# Reading the interface of a minibinder with Endonuclease I

The starting design is a helical minibinder of 86 residues. It sits against Endonuclease I from Alphaproteobacteria through its second and third helices and the loop that joins them.

Target sequence: MASTSKPRRKAVTWRSGLEEANMRDLDERGVPYRYEEVKVRYHKPATDHTYTPDLILKNGIIVETKGIFDVDDRKKHELIKAQHPGLDIRFVFSRSKSPIRKGSKTTYADWCTKRSIPFADKLIPQSWVDEPNDPSRHKALANAAA

Starting binder sequence: QEPTADEVFEIMKEAVEKFLKEKIDNASLLMAFIELLEAVEDSPFGNVVDQAFQEVASILRAGSKKQKEEFEKLLKKMEKELREAQ

Here is the predicted structure of the unmutated complex.
């Protein structure tokens, strides 16, 4: 199913030019995706929360575009992965060599590699788009959906 | 300021014991390990704590009635590995 190409005008400069660039690039390549369409449930101490994936490719890969990947983002994704290990969540960073916090020796890339989380810089790799559909990704999404 | 292996281990042990005594839930136990991992990510303990976190998550997902035994075995393993990483 092809995504609508109309960007959210109000949020474009604040959300990420990276997100817009990737959606435009996917549109140009004729690659279908779902944009901010699914909410994923997870439990946080004291309250339940939802997470809305940025993009979901037709083959079930979830792609998060991150200019900043701060401590709250990292804790959130640790919880989501621990509670929903079947989700295939990958990151596209503006700069994966950025440190996880000021002064840290650990970069976003290092953080992902240690956790076996695929990542890329700038744009979603064609190789992710070309991965075969995996029913287990969709089952995990259905089980996690709010 | 870098924690010692014993300090890291005591945080793990306290969280697991609170969970086994039903004082905290699954999400709280996971978060305790996640917060510890954030604190020690740059240190030699980072890999050990990450492995511990993954094992905790796995034990919780499995929900085995031998869960207490699994956590006790994990803590013994982690105490040794933390001291070796120091």
């Amino acid at each position: 199913m092809a995504s609508t190409s109309k960007p959210r005008r109000k949020a474009v400069t604040w959300r990420s030019g990276l997100e817009e660039a990737n959606m435009r690039d996917l549109d140009e390549r004729g690659v279908p995706y779902r944009y901010e369409e699914v909410k994923v449930r997870y439990h946080k101490p004291a309250t339940d929360h939802t997470y809305t994936p940025d993009l979901i490719l037709k083959n079930g890969i979830i792609v998060e575009t991150k200019g900043i990947f701060d401590v709250d983002d990292r804790k959130k994704h640790e919880l989501i992965k621990a509670q929903h290990p079947g989700l295939d969540i990958r990151f596209v960073f503006s700069r994966s060599k950025s440190p996880i916090r000021k002064g840290s020796k650990t970069t976003y890339a290092d953080w992902c590699t240690k956790r076996s989380i695929p990542f890329a810089d700038k744009l979603i790799p064609q190789s992710w788009v070309d991965e075969p559909n995996d029913p287990s990704r969709h089952k995990a999404l259905a089980n996690a959906a709010a | 300021q870098e924690p010692t292996a014993d300090e890291v281990f005591e945080i793990m042990k306290e969280a697991v014991e609170k969970f086994l005594k039903e004082k905290i839930d699954n999400a709280s136990l996971l978060m305790a390990f996640i917060e510890l991992l954030e604190a020690v990510e740059d240190s030699p303990f980072g890999n050990v704590v990450d492995q511990a976190f993954q094992e905790v998550a796995s034990i919780l997902r499995a929900g085995s009635k031998k869960q207490k035994e699994e956590f006790e075995k994990l803590l013994k393993k982690m105490e040794k590995e933390l001291r070796e990483a120091q």

Both binder helices lie against a helical stretch of the target running from Val71 to Gln83, while the connecting loop reaches target residues Ile100 to Thr106, along with Lys114 and Arg115. All structures and outcomes here come from computer prediction, with nothing measured at the bench. Each mutant carries one or more swaps in the binder and is compared with the reference, the best design up to that point.

## The connecting loop and its flanking helices

What happens when Glu41Lys reverses a charge in the binder's loop?

Result: The swap is predicted to be strongly deleterious. In the reference, Glu41 forms salt bridges with target Lys114 and Arg115 and rests against Ile100 and Thr106. The mutant cannot be placed reliably on the target, plausibly because lysine brings a positive charge to an already positive site.

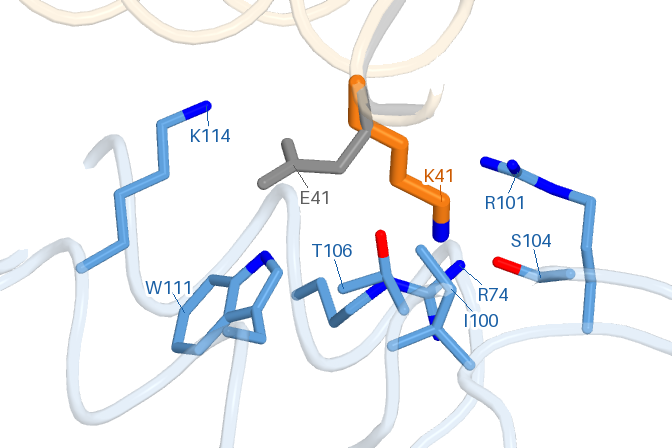
Glu41Lys is overlaid on the reference pose near target Ile100, Thr106 and Lys114, with the old side chain gray, the new one orange and target residues blue. Throughout, dashed lines are the polar contacts of just the one model drawn; only those that persist from model to model count as bonds in the text.

How does Glu35Asn, on helix 2, compare?

Result: It is predicted to be neutral and is not kept. A salt bridge to target Lys75 becomes a hydrogen bond to the same residue, which suggests that an uncharged polar partner serves about as well here.

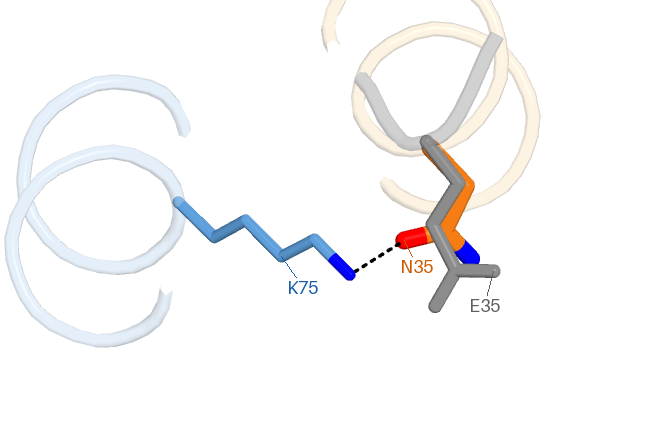
Glu35Asn is shown beside target Lys75.

What does Asp50Ile do on helix 3?

Result: This mutant comes out far ahead in the prediction and becomes the reference. Asp50 lies against target Lys114 but also close to the like charge of target Glu78. Isoleucine contacts both Lys114 and Arg115. The likely gain is relief from repulsion, together with a nonpolar surface for the long hydrocarbon stems of those basic side chains.

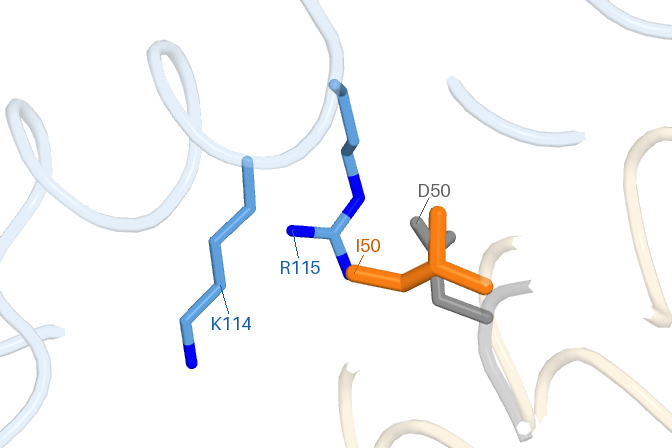
Asp50Ile appears with target Lys114 and Arg115.

How do Ile34Lys and Arg61Trp fare together?

Result: The pair greatly underperforms in silico. Binder Ile34 normally nestles against target Lys75, Glu78 and Leu79, while binder Arg61 hydrogen-bonds to the backbone of target Ala82 and touches Pro85. No dependable bound arrangement emerges for the mutant. Burying a charge or losing that hydrogen bond could each be responsible.

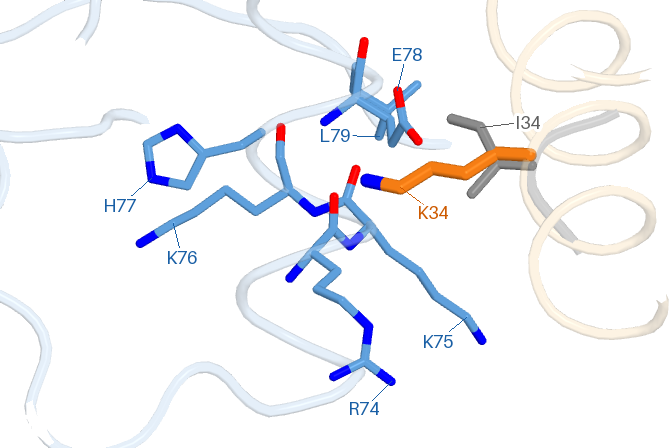
Ile34Lys is overlaid on the reference pose among target Lys75, Glu78 and Leu79.

With Ile50 in the binder, what is the effect of Glu35Asn?

Result: The prediction is again level, and the reference stands. Asparagine makes the same exchange of a salt bridge for a hydrogen bond with target Lys75, so the tolerance holds in both backgrounds.

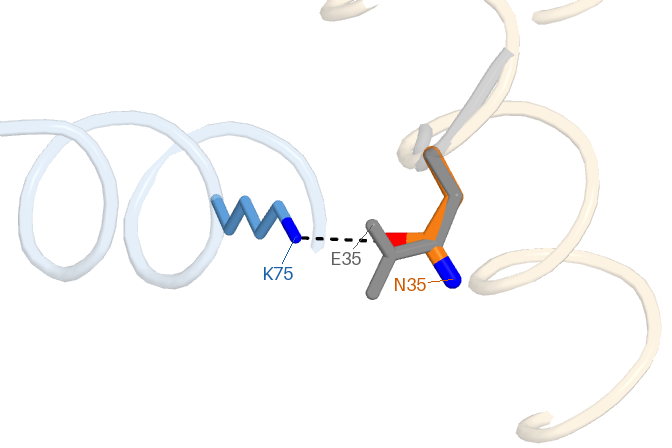
Glu35Asn is drawn next to target Lys75.

What follows from Phe53Glu on helix 3?

Result: The mutant comes out behind in the prediction. The phenylalanine ring lies against target Glu78 and Ala82. Glutamate gives up that packing and puts a negative charge near Glu78, probably creating the kind of repulsion that Asp50Ile removes.

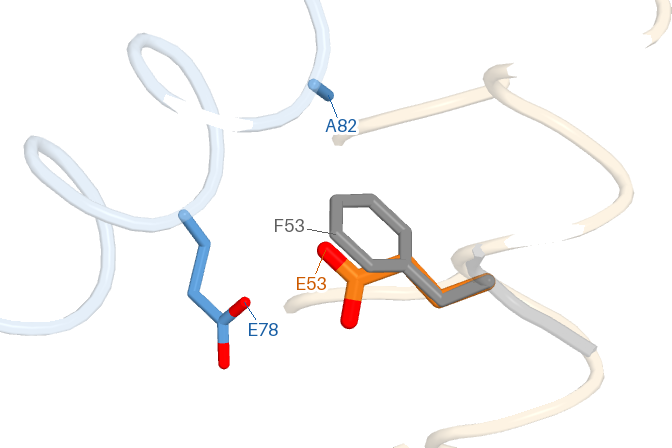
Phe53Glu is shown with target Glu78 and Ala82.

## Around the target's basic patch

Where do Ala27Ile, Glu41Thr and Ala57Ile leave the design?

Result: It falls far behind in the prediction, with no trustworthy placement. In the reference, binder Ala27 meets target His43 and Lys44, and binder Ala57 meets target Ala82. Isoleucines may crowd these spots, and threonine cannot make the salt bridges of Glu41, but the effects cannot be separated.

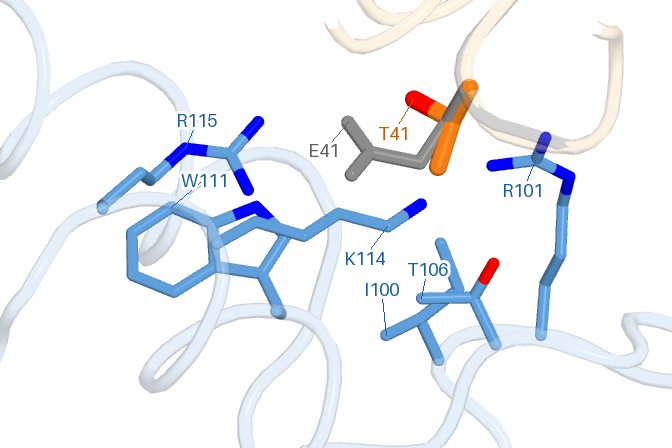
Glu41Thr is superimposed on the reference pose near target Thr106, Lys114 and Arg115.

What about Ala27Leu, Glu41Arg and Asn47Glu?

Result: This combination is predicted to be strongly deleterious, and its position on the target is unresolved. Leucine adds bulk by target His43 and Lys44, while the new glutamate replaces an asparagine that only grazes target Lys114. Arginine repeats the charge reversal of Glu41Lys, making it a reasonable suspect.

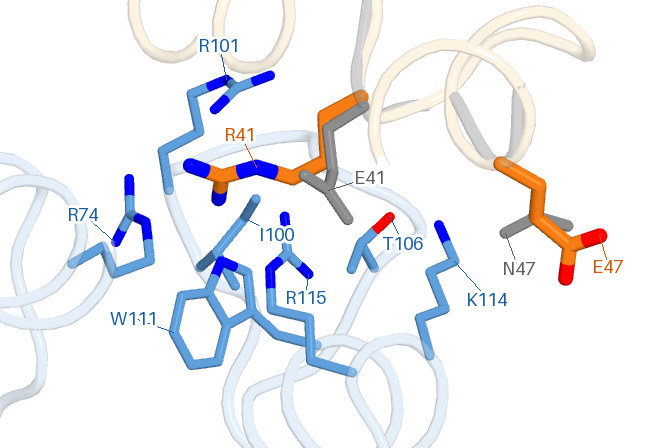
Glu41Arg and Asn47Glu are overlaid on the reference pose with target Ile100, Lys114 and Arg115.

How does the binder respond to Glu38Thr on helix 2?

Result: The mutant underperforms in silico. Glu38 forms salt bridges with target Arg74 and Arg101 and leans on Val71 and Lys75. Threonine retains only the Lys75 contact, apparently lacking both the reach and the charge to engage the arginines.

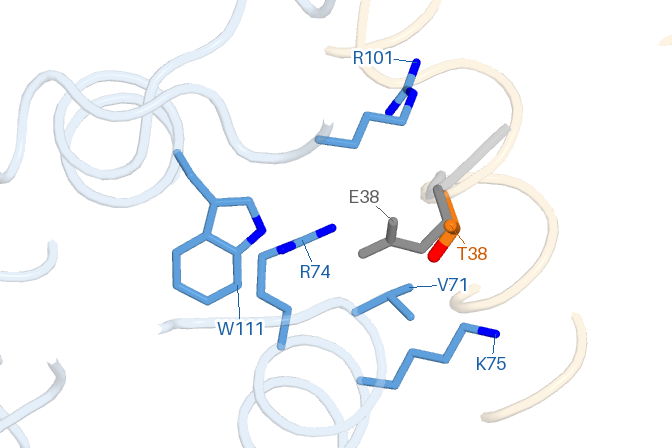
Glu38Thr is shown among target Val71, Arg74, Lys75 and Arg101.

What is the effect of Asp42Ala in the loop?

Result: The swap comes out far behind in the prediction. Asp42 hydrogen-bonds to target Ser104 and Thr106, including the Thr106 backbone, whereas alanine hardly reaches either residue. As the only swap here, it points to these polar contacts as an important anchor for the loop.

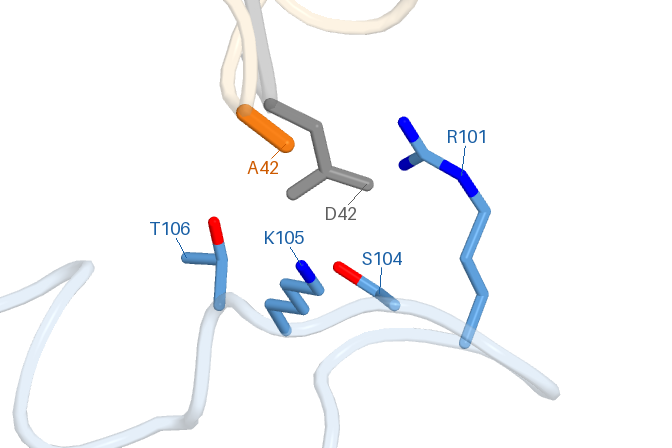
Asp42Ala appears beside target Ser104, Lys105 and Thr106.

How does a mutant with Ser28Ile, Glu41Gln and Asp42Leu rank?

Result: It underperforms by a wide margin in silico and has no convincing bound position. Binder Ser28 only brushes target Pro85's distant neighbour on this face, Pro45, so the loop offers the likelier explanation. Glutamine resembles Glu41 in shape but lacks its charge, and the leucine side chain cannot supply the hydrogen bonds of Asp42.

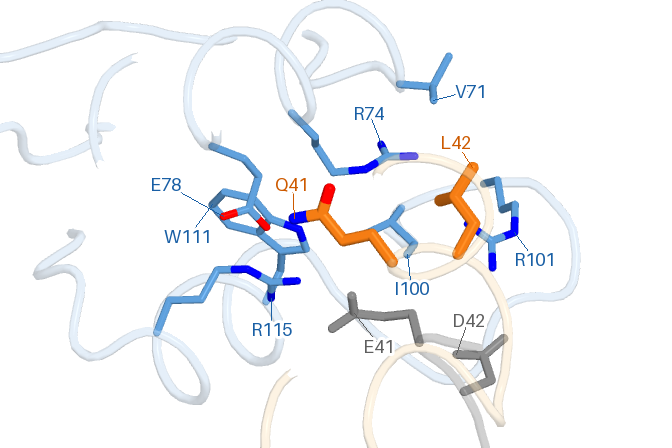
Glu41Gln and Asp42Leu are laid onto the reference pose near target Ile100, Arg101 and Arg115.

What happens with the aromatic pair Glu38Trp and Ala57Phe?

Result: Together they are predicted to be highly deleterious, leaving the docking uncertain. Tryptophan cannot replace the salt bridges to target Arg74 and Arg101, and phenylalanine may be too large where alanine meets target Ala82. The drop exceeds that of Glu38Thr, though either ring could account for the difference.

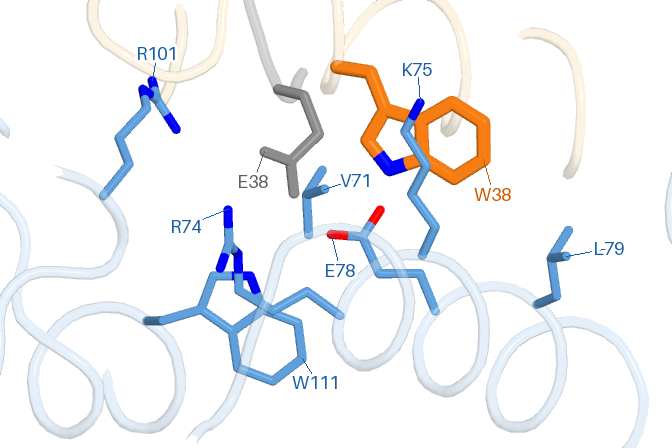
Glu38Trp is drawn with target Val71, Arg74, Lys75 and Arg101.

How do Glu41Arg, Asp42Tyr and Arg61Asp perform as a set?

Result: The prediction puts them far behind, without a reliable complex. Both loop acids are gone, as is the arginine that bonds to the backbone of target Ala82. Given the single swaps at binder positions 41 and 42, the loop changes could suffice, so little can be inferred about Arg61Asp.

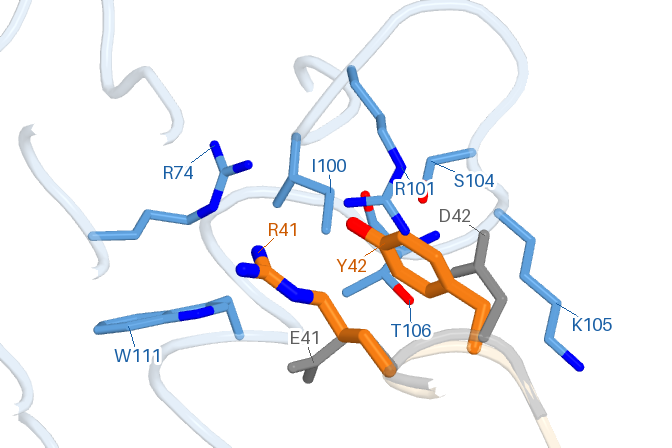
Glu41Arg and Asp42Tyr are superimposed on the reference pose by target Arg101, Ser104 and Thr106.

## The helical face and its edges

What comes of Ile34Phe, Glu35His and Arg61Gln?

Result: The mutant greatly underperforms in silico. Phe34 touches target Val71 and Lys75 but loses isoleucine's contacts with Glu78 and Leu79. His35 has no steady partner, and Gln61 lies against target Gln83 instead of bonding to the Ala82 backbone. Elsewhere, binder Met31 gains contact with target Lys75 as binder Glu38 loses it, and binder Leu30 and Phe53 both leave target Ala82. The helical face seems to shift, though no one swap can be blamed.

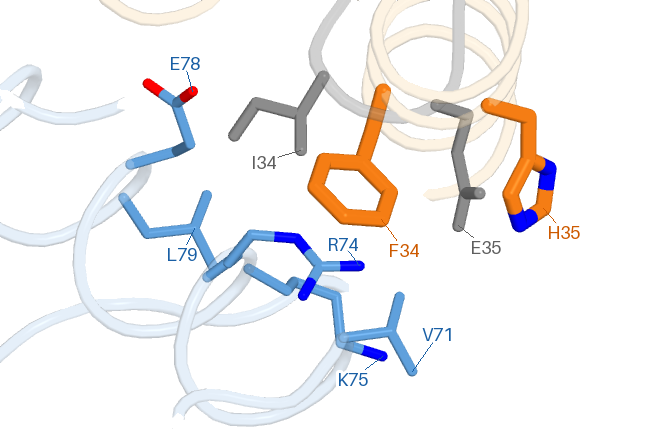
Ile34Phe and Glu35His are shown with target Val71, Lys75, Glu78 and Leu79.

What do Lys23Glu and Leu37Ala do in combination?

Result: They are predicted to be beneficial, and both enter the reference. Binder position 23 has no steady target contact before or after. Leu37 skims target Glu78 and Arg115, Ala37 skims only Arg115, and binder Glu38 stops resting on target Lys75. These contacts do not explain the gain.

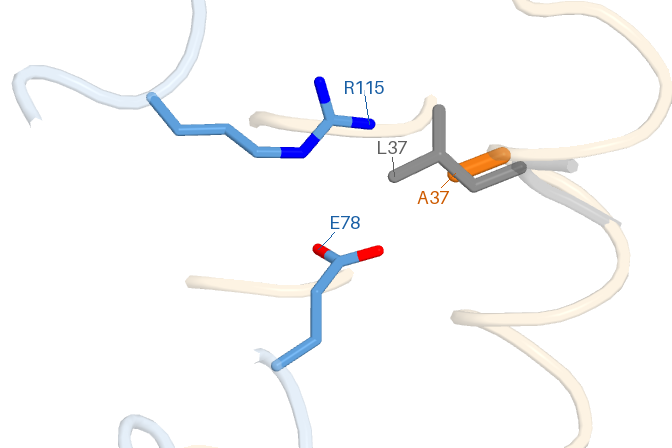
Leu37Ala appears near target Glu78 and Arg115.

How do Glu35Asn, Ala37Leu and Phe53Leu compare with that reference?

Result: This mutant outperforms it in silico and takes its place. Asn35 hydrogen-bonds to target Lys75, the restored Leu37 lightly touches target Glu78 and Arg115, and binder Glu38 regains its contact with Lys75. Leu53 only grazes target Glu78, giving up the ring's packing without adding the charge that Phe53Glu brings. Glu35Asn alone is neutral in earlier backgrounds, and the source of this gain remains unclear.

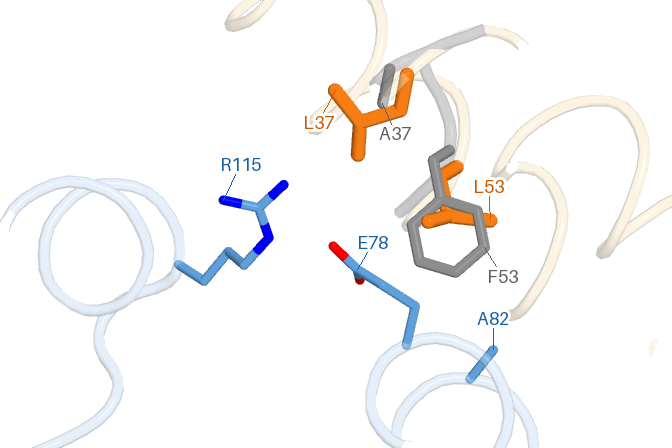
Phe53Leu and Ala37Leu are drawn with target Glu78, Ala82 and Arg115.

What is the outcome of Glu17Asp, Ile50Leu and Glu81Lys?

Result: The set is predicted to be neutral and is not carried forward. Binder positions 17 and 81, on helices 1 and 4, have no steady target partner in either form. Leu50 lies against target Lys114 and Arg115 as isoleucine does, suggesting that either aliphatic side chain suits the site.

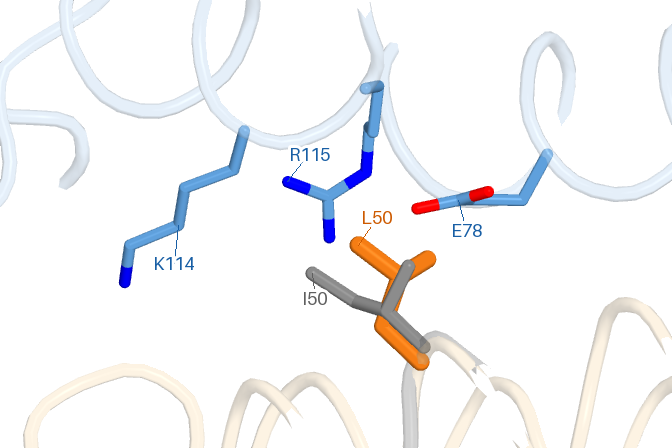
Ile50Leu is shown beside target Glu78, Lys114 and Arg115.

## The interface as a whole

The best design overall is the reference produced by Glu35Asn, Ala37Leu and Phe53Leu. It differs from the start by Lys23Glu, Glu35Asn, Asp50Ile and Phe53Leu, with position 37 back to leucine. It comes out far ahead of the starting design in the prediction, and its interface is modelled with confidence.

Final binder sequence: QEPTADEVFEIMKEAVEKFLKEEIDNASLLMAFINLLEAVEDSPFGNVVIQALQEVASILRAGSKKQKEEFEKLLKKMEKELREAQ

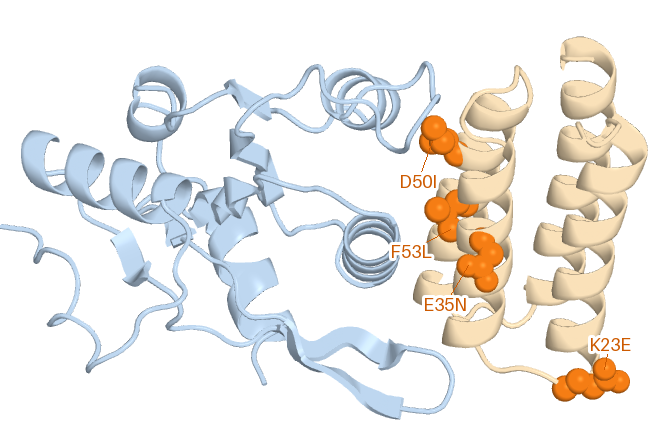
The whole final complex shows the target in pale blue and the binder in pale orange, with side chains that differ from the start as orange spheres.

Against this target, the predictions favor acidic side chains at binder positions 38, 41 and 42. Glu38 pairs with target Arg74 and Arg101, and Glu41 with target Lys114 and Arg115. Asp42 hydrogen-bonds to target Ser104 and Thr106 and, in the final design, also pairs with Arg101. A single swap at any of these positions is predicted to be deleterious in the cases tried, most severely Glu41Lys and Asp42Ala.

Near target Glu78, the preference turns nonpolar: isoleucine or leucine at binder position 50, and phenylalanine or leucine at 53. Binder position 35 accepts either glutamate or asparagine as a partner for target Lys75. The best design also retains Leu30, Met31 and Ile34 for packing, small alanines at 27 and 57, and Arg61 for its bond to the target backbone. Evidence for these is weaker, since positions 30 and 31 are never varied and the others change only in combinations.

The predictions argue most clearly against removing or reversing the binder's negative charges at 38, 41 and 42, and against placing an acid at 50 or 53, next to the target's own Glu78.